Fitting a minibinder to a charged surface of CutA

This site on CutA, a divalent-cation tolerance protein from Actinomycetes, posed an awkward chemical problem. Much of it is a helix rich in glutamate and other charged residues, bordered by loops and strands, with only scattered hydrophobic side chains. Water already solvates such a surface well, so a binder has to compensate for every polar group it covers.

Target sequence: MGPVTTGSDIEADAVSTRSDIPRSTAAIVAELGTTTGCIEVSTATDTREAAQQLARSAVEARLVAGAQIVGPVESVFWHLGEFGVGQEWRLSLKTHISRFKELEAHLLEHHPWSNPEVSAVPIVAGSDGYLDWIRRMTDVDSDE

Starting minibinder, 63 residues: SPAEPRDAPENEEWAARLRRKRRQKRAAYRRFQEALARVGGDKEKRRALRREFVEEMDRIARQ

A model of the two together, with the target as the first chain:
């Protein structure tokens, strides 16, 4: 019976990959604990002015270390069964994973859209000075 | 409104669920910000409030 896995291993793998319920923040943090802890969060608006307001408010709140606005960009999508093309301004927000839920809530509070993009990718590597800057600027204990 | 056509799904039940969750997340965030303001600089209490807030956000997402 060589190296063949048991049925229980197969069943466990299938269950773990098909949940319709979002993962908890604690599970996400545990998986990213072997990385830098720094993330890039993305959102987008349909005007430059709204992007500027979101970027400013997130930085002022110390929820992100920095923000970049890229635009205009073309957006292509399906919405309500209709094929759409529009113009957007993307925000690239640099922060620590420990601030993600606060940042999500801030963006949902201030974003003009009812269901905006709020997504994160890990920064798997970076120069130590840059990563240290992200951590320092977003450290909740530095408010003192 | 340009934002509404993009964000207004055809299924009214699905749209209502999304709007409900967004209202709940906004309310949770406001309560959290108010609680942070009351405890001031006490780092241990602030960390506890943040953990509670994250747990509540996760609970809302799972609904």
């Amino acid at each position: 019976m060589g190296p063949v896995t048991t049925g229980s291993d197969i069943e466990a793998d299938a269950v773990s990959t098909r949940s319709d319920i979002p993962r908890s923040t604690a599970a996400i943090v545990a998986e990213l604990g072997t990385t830098t802890g720094c993330i890039e969060v993305s959102t987008a608006t349909d005007t430059r002015e709204a992007a500027q307001q979101l970027a400013r408010s997130a930085v002022e709140a110390r929820l992100v270390a920095g923000a970049q606005i890229v635009g205009p960009v073309e957006s292509v999508f399906w919405h309500l069964g209709e094929f759409g093309v529009g113009q957007e301004w993307r925000l690239s927000l640099k922060t620590h994973i420990s601030r993600f839920k606060e940042l999500e809530a801030h963006l949902l509070e201030h974003h003009p859209w009812s269901n905006p993009e709020v997504s994160a990718v890990p920064i798997v590597a970076g120069s130590d000075g840059y990563l240290d800057w992200i951590r320092r600027m977003t450290d909740v204990d530095s408010d003192e | 409104s340009p934002a509404e056509p993009r964000d207004a799904p055809e299924n009214e039940e699905w749209a209502a669920r999304l709007r409900r969750k967004r209202r709940q997340k906004r309310a949770a965030y406001r309560r959290f910000q108010e609680a942070l303001a009351r405890v001031g600089g006490d780092k241990e209490k602030r960390r506890a409030l943040r953990r509670e807030f994250v747990e509540e956000m996760d609970r809302i997402a799972r609904q």

All structures and effects on binding here were computed predictions, and none was measured.

In the starting model, the binder laid two helices against the target helix around K101 to E109, while its N-terminal loop reached toward the strands carrying target F77, H79 and E88. Each trial made one substitution in the best binder so far, which I call the reference, and was compared with it.

Trial 1 was R62→V, and the variant seemed, by prediction, to bind about as strongly as the reference. The arginine, near the end of helix 2, had rested against target I21, whereas valine found no lasting partner. Elsewhere, binder E10 gained a hydrogen bond to the backbone of target G81. The I21 contact appeared dispensable, and the starting design remained the reference.

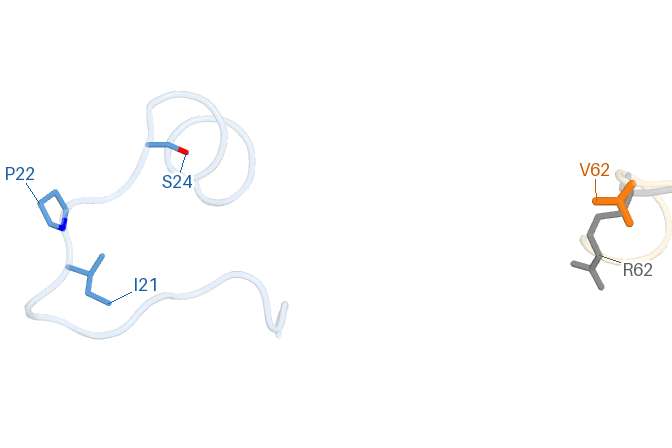
R62→V is shown with the old side chain in gray, the new one in orange, and target I21, P22 and S24 in blue. Each close-up shows one of several predicted models, with close polar atoms joined by dashes; some don't hold up in repeat predictions, and the text doesn't count them.

In trial 2, the R6→Y form was predicted to grip the target about as tightly as the reference. This loop arginine had formed a salt bridge with target E88, hydrogen bonds with S75 and H79, and packing contacts with F77 and W113. Tyrosine exchanged all of that for packing and a backbone hydrogen bond with target N115, while binder K43 and R62 lost their packing contacts. The loop could probably settle in several comparable ways. The substitution was not kept.

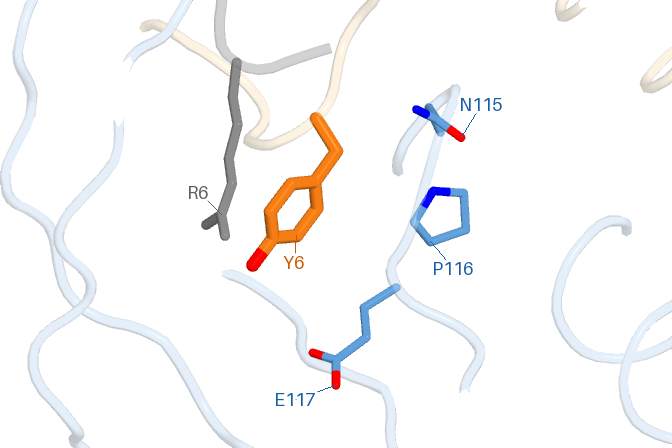
R6→Y is shown near target N115, P116 and E117, with the old binder laid onto the new pose.

When G40→N was introduced in trial 3, the modelled complex was essentially no different in strength. Position 40 lay in the loop between the binder's helices, where neither residue made steady contact with the target. The pose shifted and binder R62 left target I21, but the turn apparently did not need glycine's unusual backbone freedom. The reference stayed as it was.

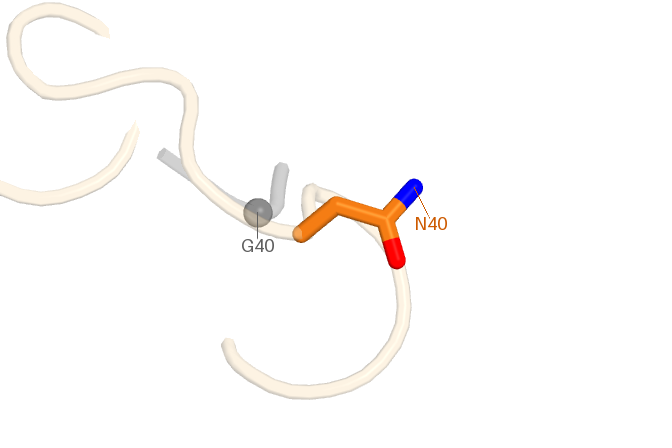
G40→N is shown with no target residue close enough to be drawn.

Trial 4 made A61→S, and the variant's predicted binding looked much like that of the reference. The alanine, late in helix 2, had only grazed target P22, and serine only grazed target K101. Binder R26, K43 and R50 lost packing against target E109, D141 and E102, respectively, without evident cost. A hydroxyl at this edge seemed to offer nothing, and alanine stayed.

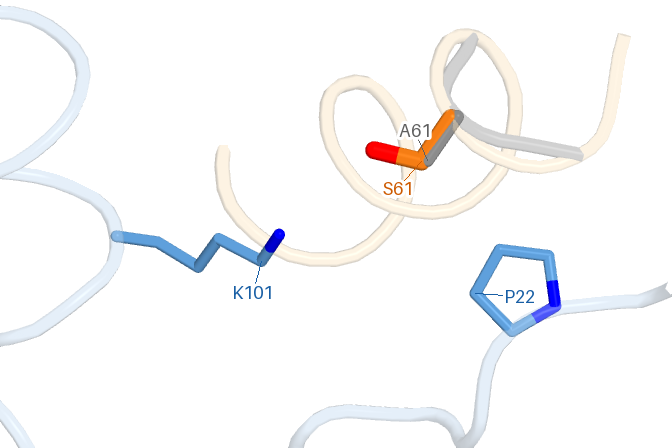
A61→S is shown beside target P22 and K101.

The A8→G form in trial 5 was expected to hold the target about as firmly as the reference. Alanine had made a backbone hydrogen bond to target H79. Glycine kept no stable contact, and binder R62 again came off target I21. As with position 6, an individual contact from the N-terminal loop appeared to matter little, and the change was not carried forward.

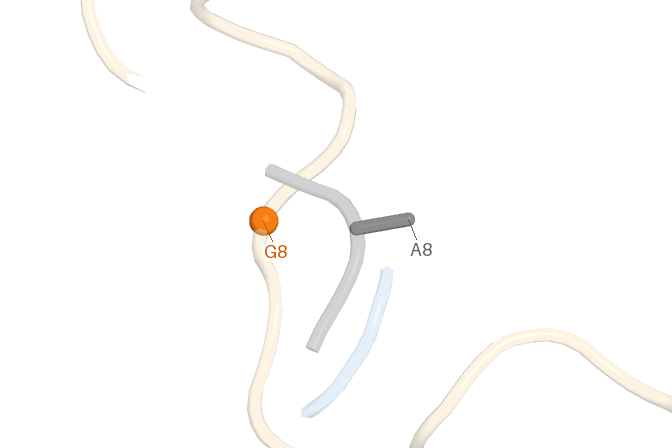
A8→G is shown with the old binder laid onto the new pose and no target residue near enough to draw.

With R26→V in trial 6, the predicted complex became far tighter. The arginine in helix 1 had lain against target E109 without forming a salt bridge. Valine touched both E109 and L108, one of the few hydrophobic residues on that target helix. Binder Y29 also gained packing against target E102, although R22 lost its hydrogen bond to the backbone of target S114 and R62 lost its contact with I21. A likely explanation is that a short, nonpolar side chain covered the leucine without the cost of immobilizing and partly desolvating an arginine. This variant became the reference.

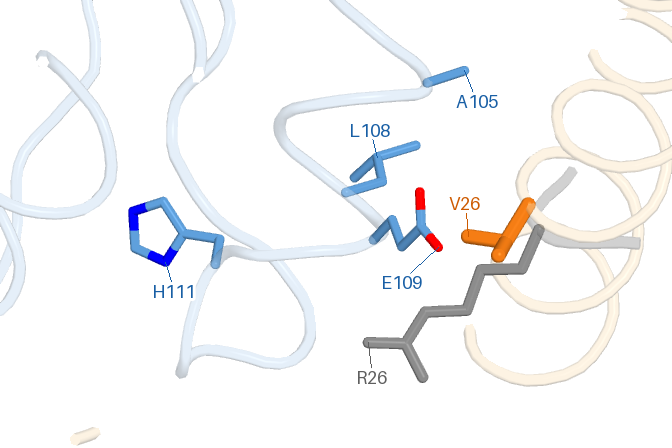
R26→V is shown with target A105, L108, E109 and H111.

Trial 7 tested F53→Y, and the variant appeared in the prediction to bind less strongly than the reference. Phenylalanine in helix 2 had packed against target K101 and E102. Tyrosine kept both contacts and added a hydrogen bond to the K101 backbone, but binder R50, V54 and M57 lost packing against target E102, K101 and E104, respectively. Accommodating the hydroxyl probably disturbed the neighboring side chains by more than the new bond was worth. Phenylalanine stayed.

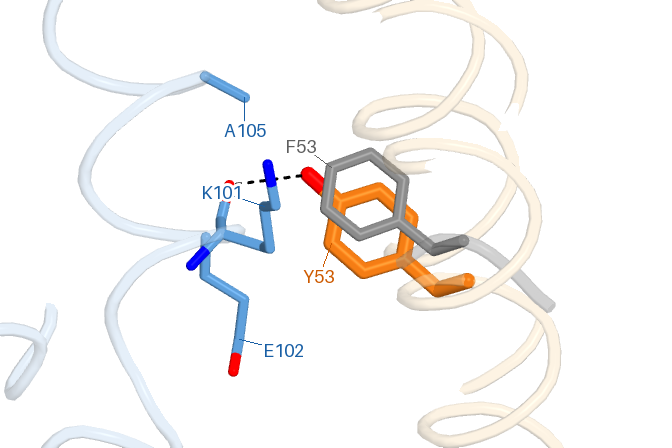
F53→Y is shown against target K101, E102 and A105.

In trial 8, the F32→M form had about the same computed grip as the reference. Both side chains reached from helix 1 to lie against target E102, although binder R50 lost its own packing on that glutamate in the variant. This suggested that a flexible nonpolar chain could stand in for the aromatic ring here. With no gain, the substitution was dropped.

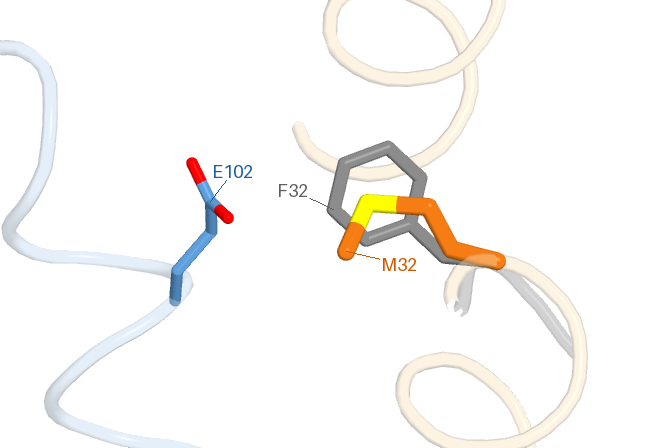
F32→M is shown next to target E102.

When R22→L was introduced in trial 9, the complex was predicted to be far weaker. From helix 1, the arginine had hydrogen-bonded to the backbone of target L108 and H111 and packed against L108 and S114. The variant could not be placed reliably on the target, so its contacts were unknown. Backbone carbonyls are often left exposed where a helix ends, and arginine can donate hydrogen bonds to several at once. Leucine's side chain can donate none, which plausibly explained the loss. R22 was retained.

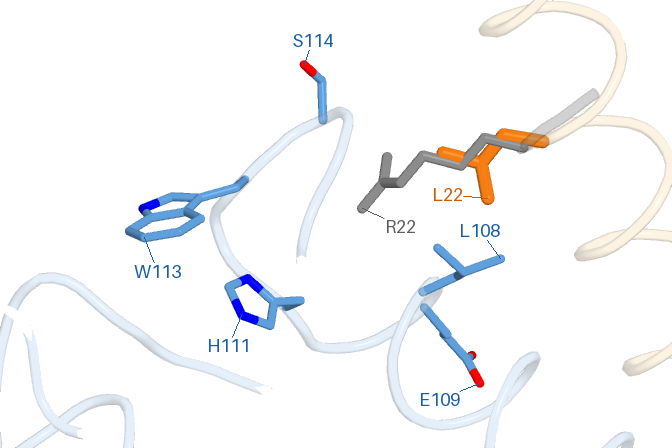
R22→L is shown near target L108, E109, H111, W113 and S114, with the variant laid onto the earlier design's pose.

Trial 10 was D58→E, and its modelled binding seemed about as strong as the reference's. The aspartate in helix 2 had formed a salt bridge with target K101, while the longer glutamate hardly met that lysine. The bridge therefore appeared to contribute little, as is common for ion pairs that compete with water. The reference kept aspartate.

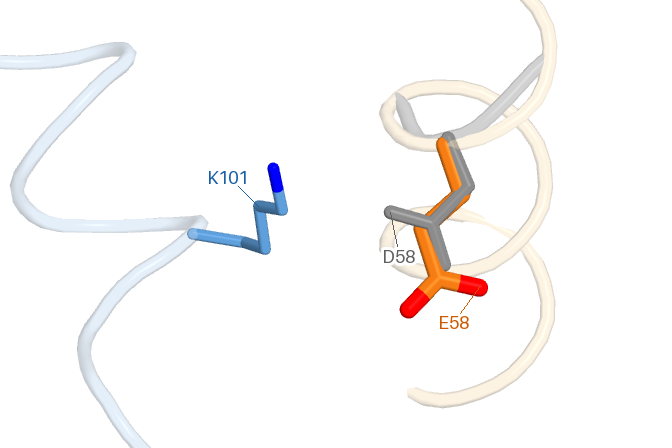
D58→E is shown beside target K101.

The M57→L form in trial 11 was predicted to grip the target less tightly. Methionine had stretched from helix 2 across target K101, E104 and A105, but leucine reached only K101. Binder R50 also lost packing on target E102, and new outlying contacts, from binder P2 to target F77 and binder K43 to target E144, did not compensate. The shorter, branched leucine probably could not follow the helix surface as methionine had, and it was not adopted.

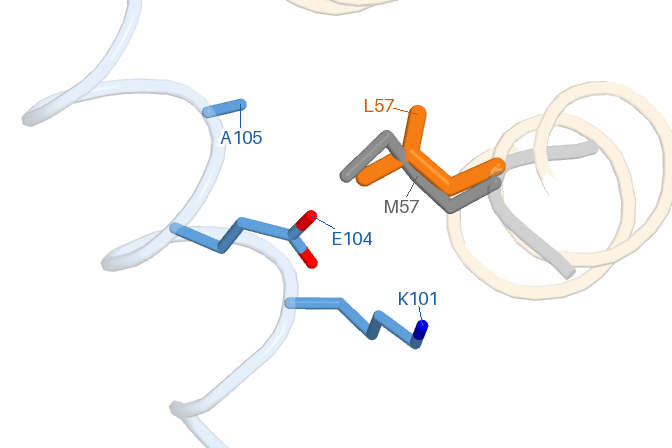
M57→L is shown with target K101, E104 and A105.

With R50→Q in trial 12, the computed complex was far weaker. This helix 2 arginine had made a salt bridge with target E102 and packed against E102 and V140, despite lying near the positive charge of target R99. The glutamine variant gave no trustworthy bound arrangement. Packing between R50 and E102 had disappeared harmlessly in trials 4 and 8, so the missing charge, or the reach to V140, was the likelier cause. Arginine stayed.

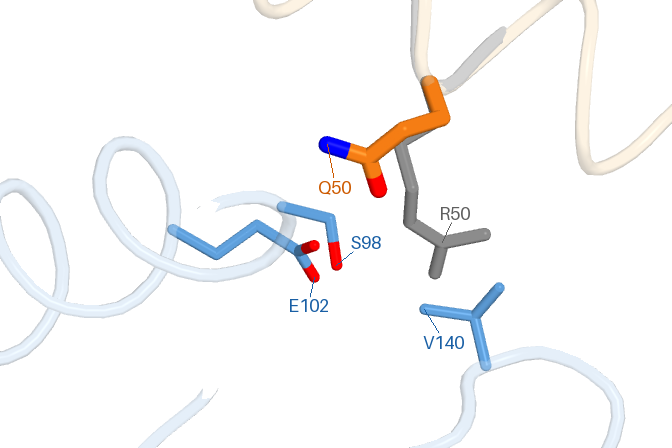
R50→Q is shown near target S98, E102 and V140, with the variant laid onto the earlier design's pose.

Trial 13 made R30→K, and the variant seemed to match the reference in predicted affinity. Lysine preserved the salt bridge from helix 1 to target E109, although the pose shifted and binder R22 lost its packing against target S114. Either positive side chain apparently served at this position, and the reference was unchanged.

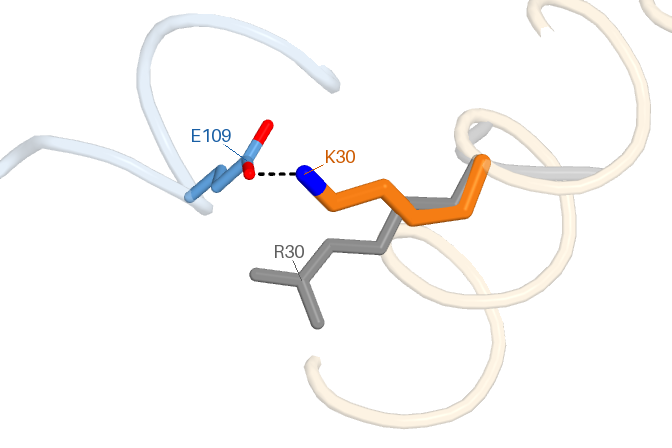
R30→K is shown beside target E109.

In trial 14, the D58→Y form was expected to hold the target far less tightly. The salt bridge to target K101 gave way to tyrosine packing against the same lysine, and the binder moved on the target. Losing the bridge was unlikely to be the whole reason, because glutamate had also lost it with no clear penalty. More probably the bulky ring, perhaps together with the loss of negative charge, unsettled the way helix 2 sat. The substitution was discarded.

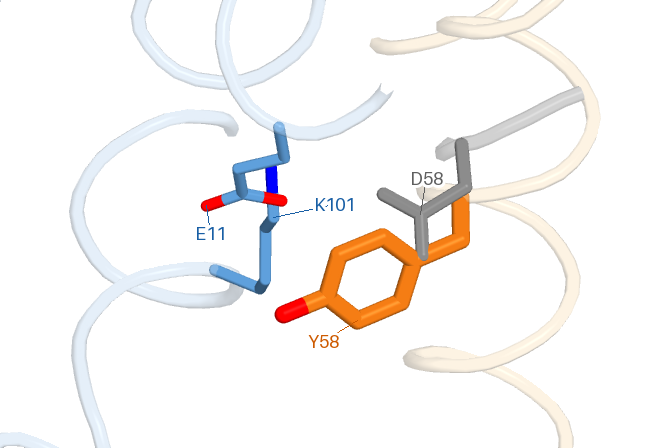
D58→Y is shown with target E11 and K101.

When V26→Y was introduced in trial 15, the modelled complex became far weaker. Valine had contacted target L108 and E109, whereas tyrosine touched only E109. Binder K25 also came away from L108, and binder R30 lost its salt bridge to E109, although R22 regained its hydrogen bond to the target S114 backbone. Arginine and tyrosine had both missed L108 from this position, which suggested a space suited to a compact side chain. Valine stayed.

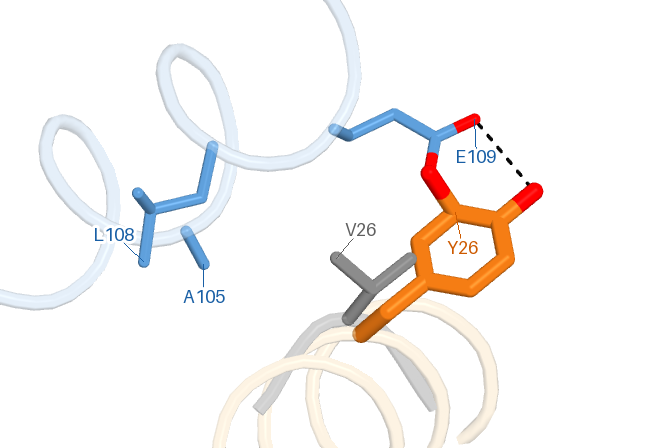
V26→Y is shown against target A105, L108 and E109.

Trial 16 tested A3→Y, and the variant appeared, as computed, to bind about as well as the reference. Neither residue held a steady contact from this spot in the N-terminal loop. Binder R6 and A8 gained backbone hydrogen bonds with target N115 and S114, respectively, while R22 lost its bond to the backbone of target H111. Once again the loop's contacts changed without evident benefit, and alanine was kept.

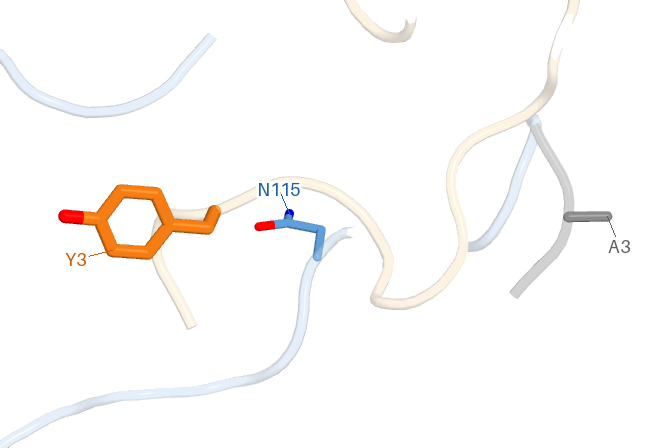
A3→Y is shown near target N115, with the old binder laid onto the new pose.

The L18→V form in trial 17 was predicted to grip the target more tightly. Both residues packed from helix 1 against target N115, and the only new contact was between binder N11 and target L80. The smaller side chain may have let this part of the helix settle better against the target's loops, though the contacts alone did not establish why. This variant, which also carried V26, became the reference.

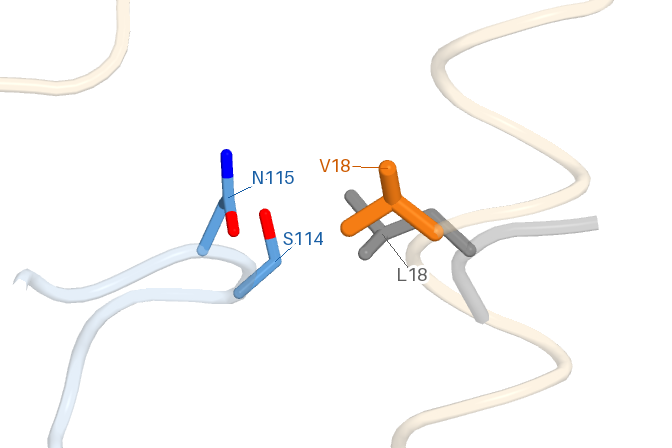
L18→V is shown beside target S114 and N115.

With V18→F in trial 18, the predicted complex was weaker. Phenylalanine kept the contact with target N115 and added one with S114, so touching more of the target did not help. Across the residues tried here, the predictions preferred valine to both larger side chains, consistent with limited room against this polar loop. Valine was retained.

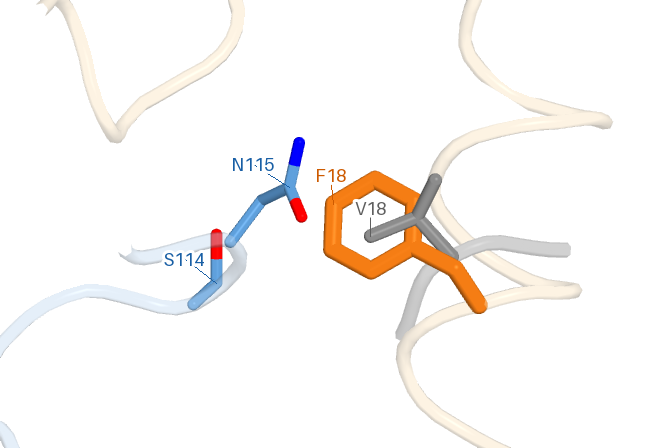
V18→F is shown beside target S114 and N115.

Trial 19 was S1→E, and the variant's expected binding seemed about equal to the reference's. Serine had packed against target W113 and made a backbone hydrogen bond to target E88. Glutamate kept only the W113 contact. A hydrogen bond at the presumably mobile tip of the chain appeared to be worth little, and the substitution was not kept.

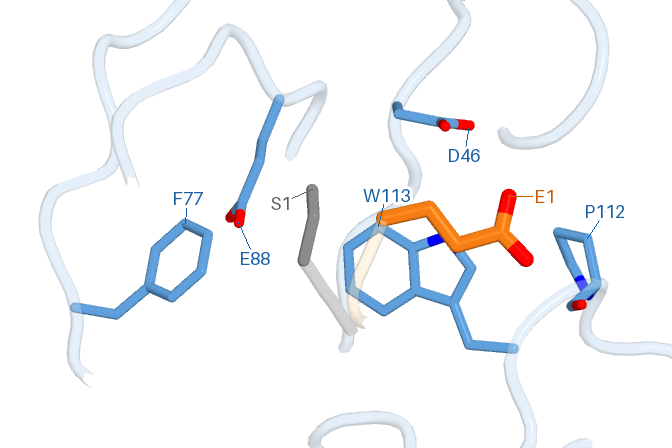
S1→E is shown with target D46, F77, E88, P112 and W113.

The best design overall was L18→V + R26→V, which was predicted to bind far more strongly than the starting design and had a confidently modelled interface.

Final sequence: SPAEPRDAPENEEWAARVRRKRRQKVAAYRRFQEALARVGGDKEKRRALRREFVEEMDRIARQ

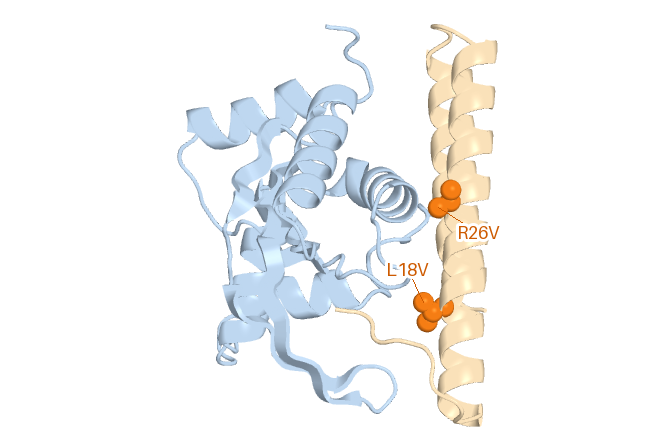
The whole final complex is shown with the target in pale blue, the binder in pale orange, and the side chains from L18→V + R26→V as orange spheres.

For this target, the predictions favored two binder arginines with closely fitted packing around them. R22 donated hydrogen bonding to the backbone at the end of the target helix, around L108, and R50 paired with target E102 while reaching V140. The neutral replacement tried at each carried a large predicted penalty. Compact nonpolar residues were preferred at binder position 26, against target L108 and E109, and at position 18, against N115. On helix 2, the predictions favored an unsubstituted aromatic ring at 53 and a long, flexible methionine at 57, which together covered target K101, E102, E104 and A105.

The predictions were more tolerant elsewhere. Binder position 30 accepted arginine or lysine opposite target E109, position 32 accepted phenylalanine or methionine, and position 58 accepted either acidic residue. The substitutions tried in the N-terminal loop, the connecting turn and the end of helix 2 made little difference. What the predictions argued against was giving up either key arginine, placing bulky aromatic residues at 18, 26 or 58, adding a hydroxyl to the ring at 53, or shortening the reach of position 57.